# An antibody Fv against a barstar domain protein

Our target was the barstar (barnase inhibitor) domain-containing protein from Facklamia hominis.

Target sequence: MNYILDAVYCQDLKETYDYWIDLFDLPDYTGHNLDALWDAMTDRSYSRIEVNHARLFYEQLAERGLAFLDLLGDLDRDGYHQVIIKW

Starting antibody, numbered sequentially along each chain: VH: QVQLVQSGAEVKKPGSSVKVSCKASGGTLSDYLVGWVRQAPGQGLEWVGSVLPVLDLANYARKFQGRVTITADKSSNIAYMELTSLRFEDTAVYYCARGRDYDEESGSRLFYLIMGVWGQGTTVTVSS VL: QSALTQPPSASGSPGQSVTISCTGTYNDGRNGYYISWYQQHAGKVPKLMIFEDRRAHSGVPDRFSGSKSGNTASLTVSGLQAEDEADYYCSSFRLSIMVMVFGGGTKLTVL

A model of the two together, with the target as the first chain:
């Protein structure tokens, strides 16, 4: 399964979690925090995730955006998904 | 294949400053982590600091905070490390390094965050 | 501030396996650090061997492998050869804090 995660839609924290939940069809009760997102993403089948305009995570969310990039990197490192970063 | 060529050896007095350059050819610096690592004679590798030019984001090891500035000029493909208030213990070989090349066949791992390409090193000697 | 502890030396005979440990605080958050391993022959620049805990860099022989469990990362060199005699450094990195740390290094001697 191939997904495009476009950081253009990650303009603030609420929008980022709403977009992520919608993109990956996560449960509506998914908490707006990184621990909840990690749990939801690691429960999913292996997929390929292309992250477009990844610099916008930092430009729009500052240090909090780097934490989302870390989560994506950790999913790839631990073998839960393949993550491709395009800046 | 990207190569990093550093500026030549420097002999400096205590209290002065040094600015080492690191020019990339055959590739870009802009969307890769560029790090500076030093090695004093007979010692191990020590991280000085890094810059990720695409984010205009740099950070430094705590012991160098306030004395080091690391920058990158994306248009010229040159990174710089400037170390001020030099001390005798700053005598070392200073390496620049860039994240490893992207490999489309293996997909995009976090290769840009890992120092896969190293410059030849620049010897900085601090003596009175 | 994290510290990475490596044994100062390791040794093995040709054809044997040697494991170099790297112990430190990898849990600065949920998912830990990215671990890399570098080889440095005397008088030469460092070379990346292993990245993202266990991935081999291009051109690195299959006899080099990496692993991580808890707060300990390991580099294993199997089928030890004379040219493997070098200094080996682990390093850790985490993007959200933009901090890199090197271990103190391990001198590997081939007997």
């Amino acid at each position: 399964m191939n997904y495009i995660l476009d950081a253009v839609y990650c303009q603030d924290l609420k929008e980022t979690y709403d977009y992520w939940i919608d993109l990956f069809d996560l449960p509506d009760y998914t908490g707006h925090n990184l621990d909840a997102l990690w749990d939801a993403m690691t429960d999913r089948s292996y997929s390929r995730i292309e992250v477009n305009h990844a610099r916008l995570f930092y430009e729009q969310l500052a240090e909090r955006g780097l934490a989302f990039l870390d989560l994506l990197g950790d999913l790839d490192r631990d073998g839960y998904h393949q993550v491709i970063i395009k800046w | 294949q990207v190569q990093l060529v550093q500026s030549g050896a420097e002999v400096k007095k205590p209290g002065s400053s040094v600015k080492v350059s690191c020019k990339a050819s055959g590739g870009t610096l802009s969307d890769y982590l560029v790090g500076w690592v030093r090695q004093a004679p007979g010692q191990g590798l020590e991280w000085v600091g890094s810059v990720l030019p695409v984010l205009d984001l740099a950070n430094y090891a705590r012991k160098f905070q306030g004395r080091v500035t690391i920058t990158a000029d994306k248009s010229s493909n040159i990174a710089y490390m400037e170390l001020t208030s030099l001390r005798f213990e700053d005598t070392a070989v200073y390496y620049c390094a860039r994240g490893r090349d992207y490999d489309e066949e293996s997909g995009s791992r976090l290769f840009y965050l890992i120092m896969g390409v190293w410059g030849q090193g620049t010897t900085v000697t601090v003596s009175s | 501030q994290s510290a990475l502890t490596q044994p100062p030396s390791a040794s093995g005979s040709p054809g044997q396996s040697v494991t170099i440990s790297c112990t430190g605080t990898y849990n600065d958050g949920r998912n830990g650090y990215y671990i890399s391993w570098y080889q440095q022959h005397a008088g030469k620049v460092p070379k990346l061997m292993i990245f993202e805990d266990r991935r081999a860099h291009s051109g690195v022989p299959d006899r080099f492998s990496g692993s991580k469990s808890g707060n300990t990362a390991s580099l294993t060199v199997s089928g030890l050869q004379a040219e493997d005699e070098a200094d080996y450094y682990c390093s850790s990195f985490r993007l959200s804090i933009m901090v890199m740390v090197f271990g103190g290094g391990t001198k590997l001697t081939v007997l």

Every structure and binding effect here was predicted by computer, not measured at the bench.

## The light-chain loops and target Arg77

Our first mutant, light-chain N31S, gave a predicted loss against its parent, the starting antibody. Asn31 had rested against target Trp38 and hydrogen-bonded through its backbone to target Arg77. Serine traded those contacts for a hydrogen bond to target Asp74, and the packing of heavy-chain CDR3 rearranged. Apparently the new bond did not cover the cost.

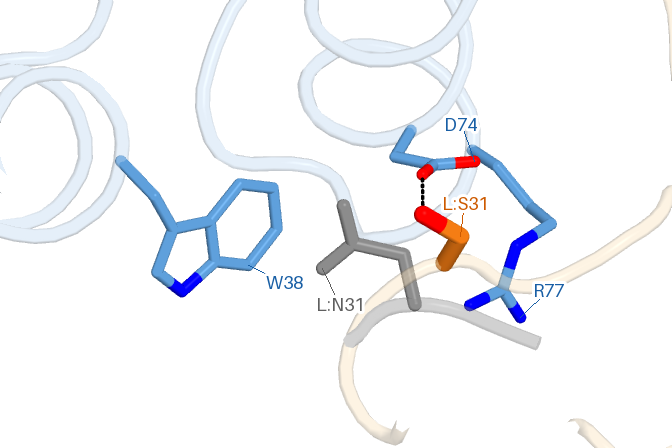
Light-chain N31S, with the old side chain in gray, the new one in orange, and target Trp38, Asp74 and Arg77 in blue. The close-ups each come from a single predicted structure, whose polar contacts are dashed; only those that persist from model to model count as bonds in the text.

With light-chain G32H, Y33S, R94E and L95Y, the modelled interaction got weaker. Arg94 had formed salt bridges with target Asp70 and Asp74, which glutamate would be expected to repel. Tyr95 lost the leucine's hold on target Leu66 and Leu69, and the antibody shifted on the target. Either change could have contributed, as could the other two.

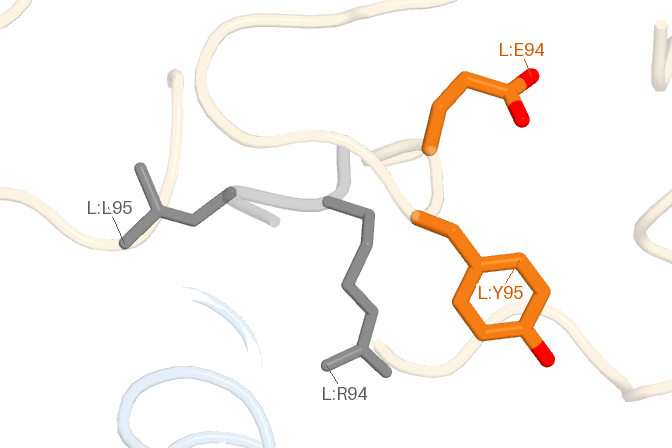
Light-chain L95Y and R94E, with the parent laid onto the mutant's pose.

Light-chain Y33D, on its own, produced a predicted gain and became the new parent. Position 33 hydrogen-bonded to target Arg77 through its backbone both before and after, so the contacts did not explain the gain. Extra negative charge near that arginine may have helped, although light-chain Asp28 also came close to the similarly charged target Asp74.

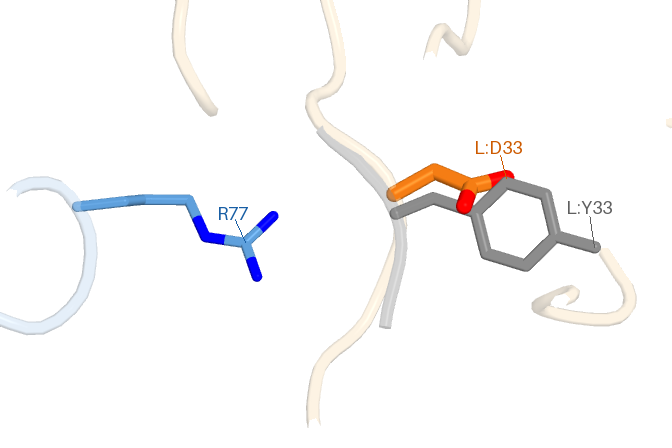
Light-chain Y33D beside target Arg77.

## The heavy-chain loops and target Trp87

Next came heavy-chain D31L and L55I with light-chain Y34L, and the result was a predicted loss. Both heavy-chain positions kept their partners, including target Trp87. Light-chain Leu34 still touched target Arg77, but it had no hydroxyl to maintain the tyrosine's hydrogen bonds to target Gly73 and Asp74. That made Y34L the likeliest cause.

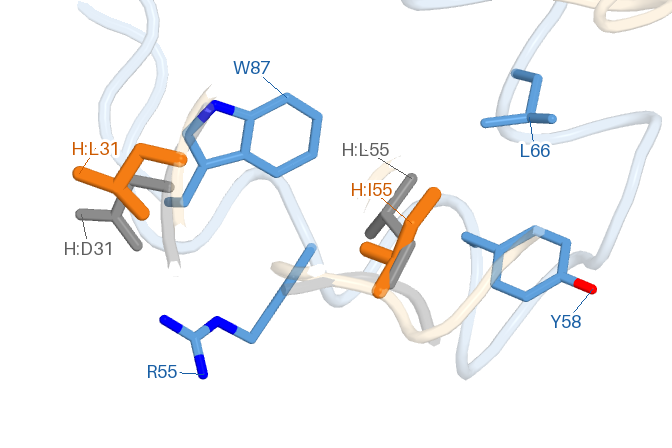
Heavy-chain L55I and D31L with target Arg55, Tyr58, Leu66 and Trp87.

Combining heavy-chain L55Q and L57Q with light-chain Y34R and D53Y made the modelled interaction much weaker. This mutant could not be placed reliably, so our clues came from the parent. There, the leucines had covered a patch around target Tyr58, and light-chain Asp53 had paired with target Arg77. The mutations plausibly spoiled both nonpolar packing and charge matching.

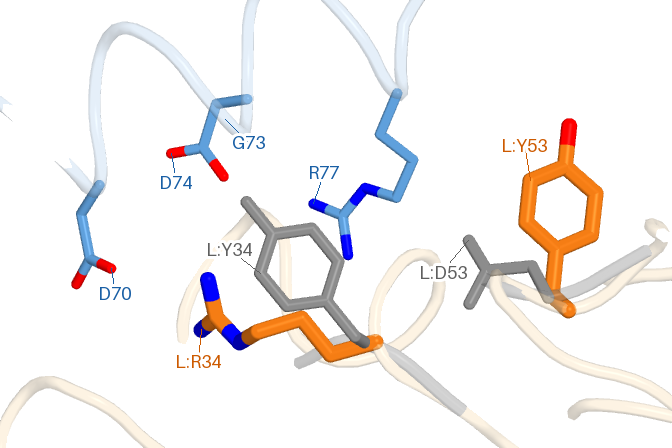
Light-chain Y34R and D53Y laid onto the parent's pose, near target Asp70, Gly73, Asp74 and Arg77.

Heavy-chain S106L and I114T with light-chain I97E brought a predicted gain, and all three were carried forward. None of these positions touched the target consistently, before or after. Elsewhere, light-chain Asp28 no longer sat close to target Asp74, and light-chain Ser96 lost some packing against target Asp70. An indirect effect on loop shape was possible, but the cause remained unclear.

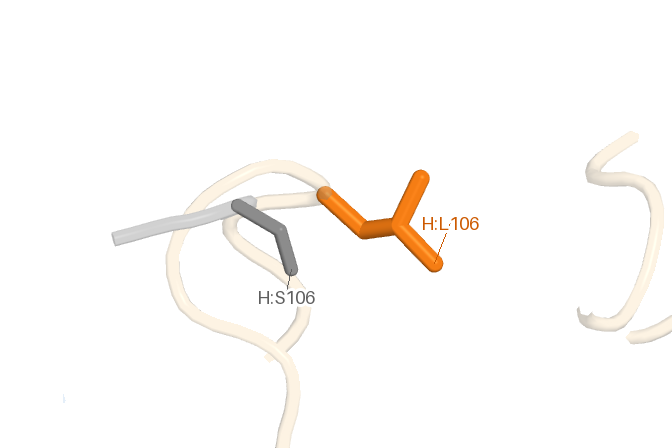
Heavy-chain S106L, with no target residue near enough to be drawn.

What about heavy-chain D31S and L55M with light-chain D53N? They gave a large predicted loss. Methionine kept the leucine's partners and even reached target Leu66, but Ser31 only grazed target Trp87. Neutral Asn53 lost the salt bridge to target Arg77, and the backbone bond from light-chain Asp33 to that arginine went too. This suggested that the charge at position 53 helped organize its surroundings.

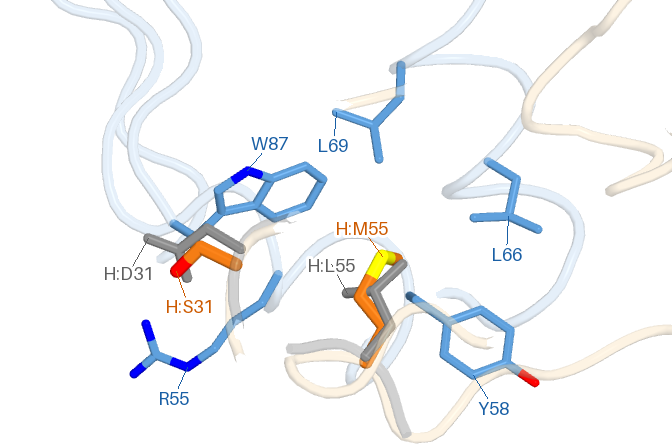
Heavy-chain L55M and D31S among target Arg55, Tyr58, Leu66, Leu69 and Trp87.

## Target Trp38 and the helix around Asp70

The modelled interaction for light-chain R30W, D53Q, L95Y and S96K was far weaker than the parent's. No dependable structure emerged. In the parent, Arg30 and Asp53 had made salt bridges to target Asp35 and Arg77, respectively, while Leu95 and Ser96 had lain against target Leu66 and hydrogen-bonded to target Asp70. The mutant lacked those charges, and its bulkier CDR3 residues may have fitted the helix poorly.

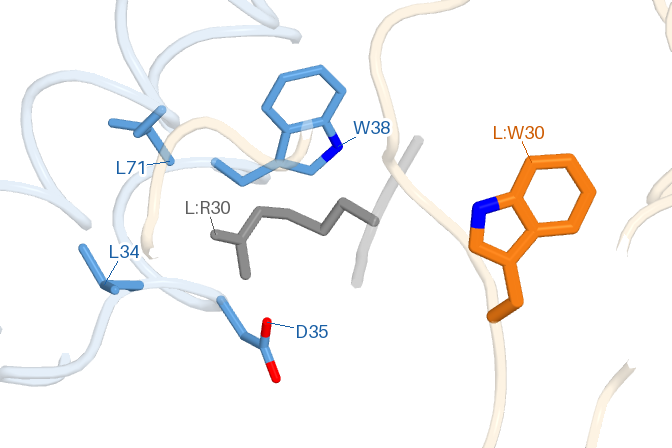
Light-chain R30W laid onto the parent's pose, with target Leu34, Asp35, Trp38 and Leu71.

Heavy-chain Y112R with light-chain E52Y and R94I led to a large predicted loss, with the binding geometry uncertain. Tyr112 had leaned on target Ile85 and Trp87, a nonpolar surface probably ill suited to a charged replacement. Removing Glu52 might have eased repulsion from target Asp76, but isoleucine could not reproduce the salt bridges of light-chain Arg94.

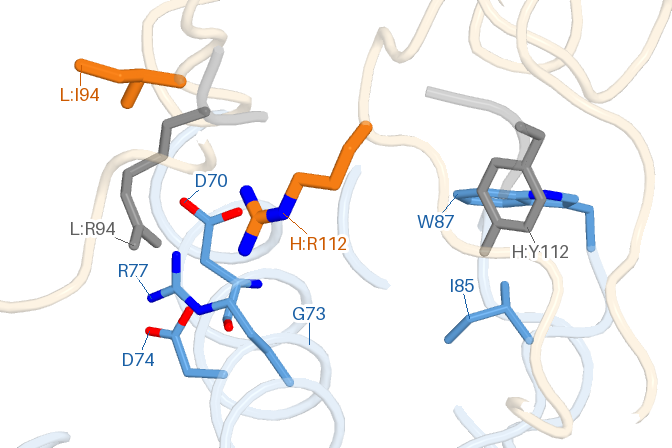
Heavy-chain Y112R and light-chain R94I laid onto the parent's pose, with target Asp70, Asp74, Arg77, Ile85 and Trp87.

Light-chain R30M, N31H and S96V left predicted binding about the same, so the parent stayed. Met30 gave up the salt bridge to target Asp35 but still touched target Trp38, now joined by His31. Val96 lost the serine's side-chain bond to target Asp70, kept the backbone bond, and added contact with target Ala67. New packing may have offset the lost polar contacts.

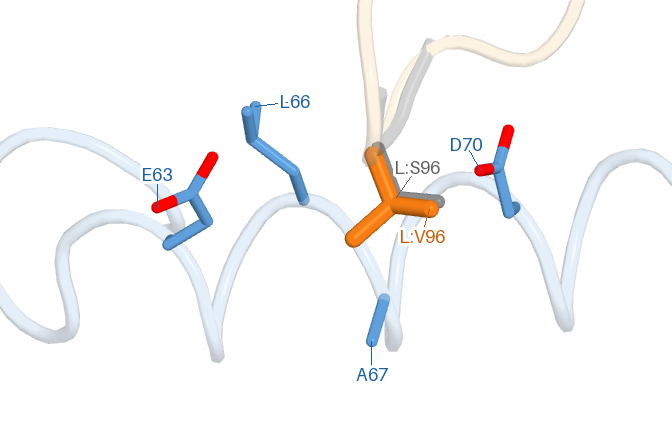
Light-chain S96V beside target Glu63, Leu66, Ala67 and Asp70.

## The aromatic patch and the neighboring helix

The single mutation heavy-chain L55E made the modelled interaction much weaker. Leucine had nestled against target Arg55, Tyr58 and Trp87. You might have expected glutamate to pair with that arginine, but the mutant had no trustworthy bound arrangement. The likely lesson was that this site needed nonpolar surface, and that stripping water from a carboxylate cost too much.

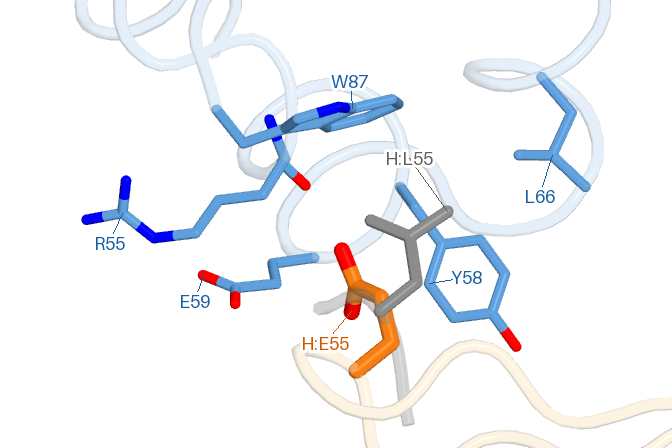
Heavy-chain L55E laid onto the parent's pose, among target Arg55, Tyr58, Glu59, Leu66 and Trp87.

Then came heavy-chain Y112A with light-chain G32M, Y34R and L95K, for a large predicted loss. Ala112 no longer reached target Ile85 or Trp87, and Met32 lost the glycine's backbone bond to target Arg77. Lys95 found a salt bridge to target Asp74, but both it and Arg34 put positive charge near target Arg77. The antibody shifted, perhaps from repulsion and lost packing together.

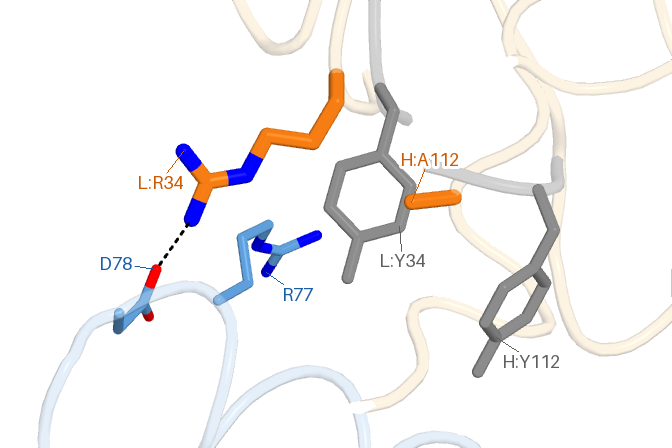
Light-chain Y34R and heavy-chain Y112A, with the parent laid onto the mutant's pose and target Arg77 and Asp78 drawn.

For heavy-chain D31W and R109S with light-chain Y34N and L95S, the predicted loss was severe, and the structure was too uncertain to read. In the parent, Arg109 had touched target Ile85, Tyr34 had touched target Gly73 and Arg77, and Leu95 had touched target Leu66 and Leu69. Smaller polar residues probably left gaps, while tryptophan at heavy-chain position 31 may have crowded target Trp87.

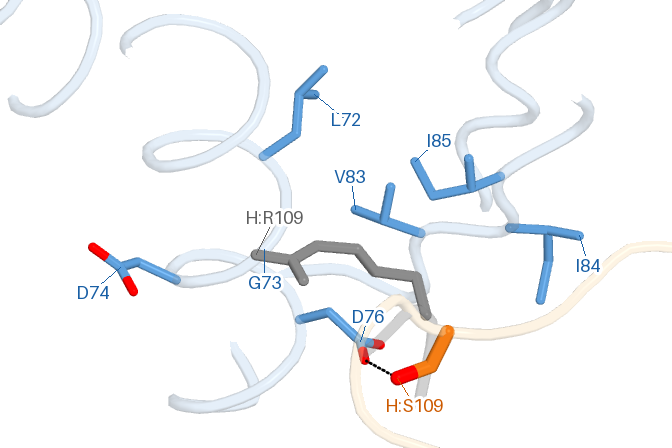
Heavy-chain R109S near target Gly73, Asp76, Val83 and Ile85.

## The target's C-terminal strand

With heavy-chain D31N, V54D and E104Y, the modelled interaction weakened sharply. Asn31 stayed against target Trp87, and Tyr104 picked up target Ile84. But Asp54 lost most of the valine's packing against target Arg55 and Trp87, and heavy-chain Leu57 let go of target Leu66. As with heavy-chain L55E, an acid seemed unwelcome in this patch, though V54D was never tried alone.

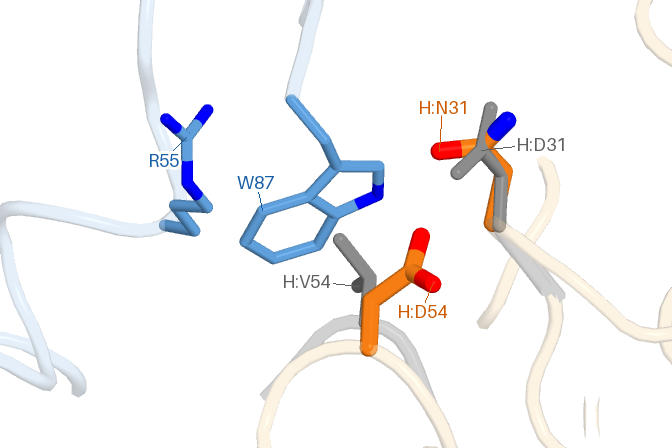
Heavy-chain V54D and D31N with target Arg55 and Trp87.

Heavy-chain R100Q, R109L and M115L with light-chain N31S delivered a large predicted gain, and this mutant became the parent. Where Arg109 had touched target Ile85, Leu109 also reached target Gly73 and Trp87, plausibly a better match for that nonpolar surface. Heavy-chain Tyr102 gained packing and a hydrogen bond to the backbone of target Ile85, and heavy-chain Glu104 formed a salt bridge with target Lys86. Heavy-chain positions 100 and 115 still made no lasting contact.

Remember that light-chain N31S alone had given a predicted loss. Serine again bonded to target Asp74, but by now the asparagine it replaced only brushed the target, so there may have been less to lose. No single mutation could be given the credit.

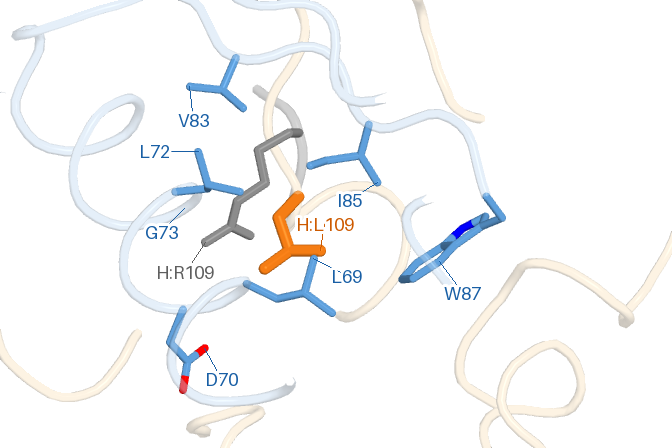
Heavy-chain R109L among target Leu69, Gly73, Val83, Ile85 and Trp87.

Heavy-chain D31Y and L109Y with light-chain Y34R made the modelled interaction weaker. Tyr31 lost the backbone bond to target Trp87, Tyr109 lost contact with that same residue, and heavy-chain Tyr102 came off the strand. Light-chain Arg34 gained salt bridges to target Asp70 and Asp74, but sat beside the positive target Arg77. The new bridges apparently could not make up the difference.

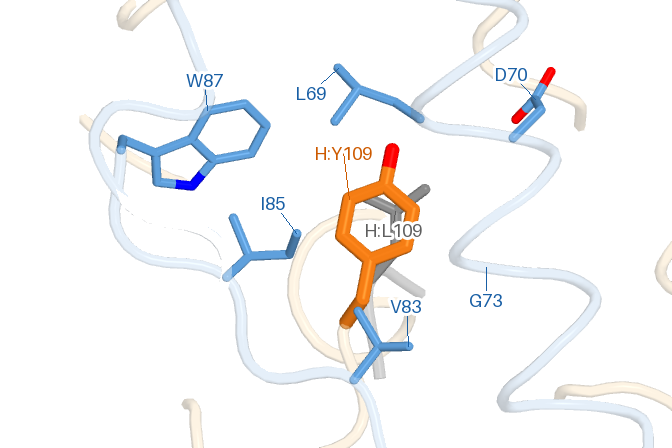
Heavy-chain L109Y with target Leu69, Gly73, Val83, Ile85 and Trp87.

## The interface as a whole

The best design carried heavy-chain R100Q, S106L, R109L, I114T and M115L, with light-chain N31S, Y33D and I97E. It showed a large predicted gain over the start, and its interface was modelled with confidence.

Final sequence: VH: QVQLVQSGAEVKKPGSSVKVSCKASGGTLSDYLVGWVRQAPGQGLEWVGSVLPVLDLANYARKFQGRVTITADKSSNIAYMELTSLRFEDTAVYYCARGQDYDEELGSLLFYLTLGVWGQGTTVTVSS VL: QSALTQPPSASGSPGQSVTISCTGTYNDGRSGDYISWYQQHAGKVPKLMIFEDRRAHSGVPDRFSGSKSGNTASLTVSGLQAEDEADYYCSSFRLSEMVMVFGGGTKLTVL

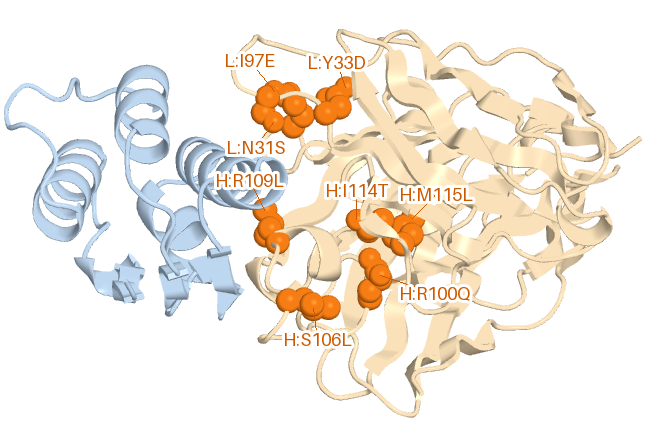
The whole final complex, with the target in pale blue, the antibody in pale orange and side chains that differ from the start as orange spheres.

So what did this target want? Around target Tyr58, Ile85 and Trp87, the predictions favored nonpolar packing from heavy-chain Val54, Leu55, Leu109 and Tyr112, with heavy-chain Leu57 covering target Leu66. Heavy-chain Asp31 lay against target Trp87, while heavy-chain Tyr102, Glu104 and Ser108 lined the strand with hydrogen bonds and charge pairing.

Along the helix, they favored matched charges: light-chain Arg94 for target Asp70 and Asp74, and light-chain Asp53 for target Arg77. Light-chain Ser31 and Tyr34 offered hydroxyls to target Asp74, light-chain Leu95 covered the target's leucines, and aspartate was preferred to tyrosine at light-chain position 33.

Most of these preferences were inferred from combined mutations, so the clearest warning was against an acid at heavy-chain position 55. More tentatively, the predictions argued against an acid at heavy-chain 54, losing the ring at heavy-chain 112, placing arginine at light-chain 34, or giving up the charges at light-chain 53 and 94.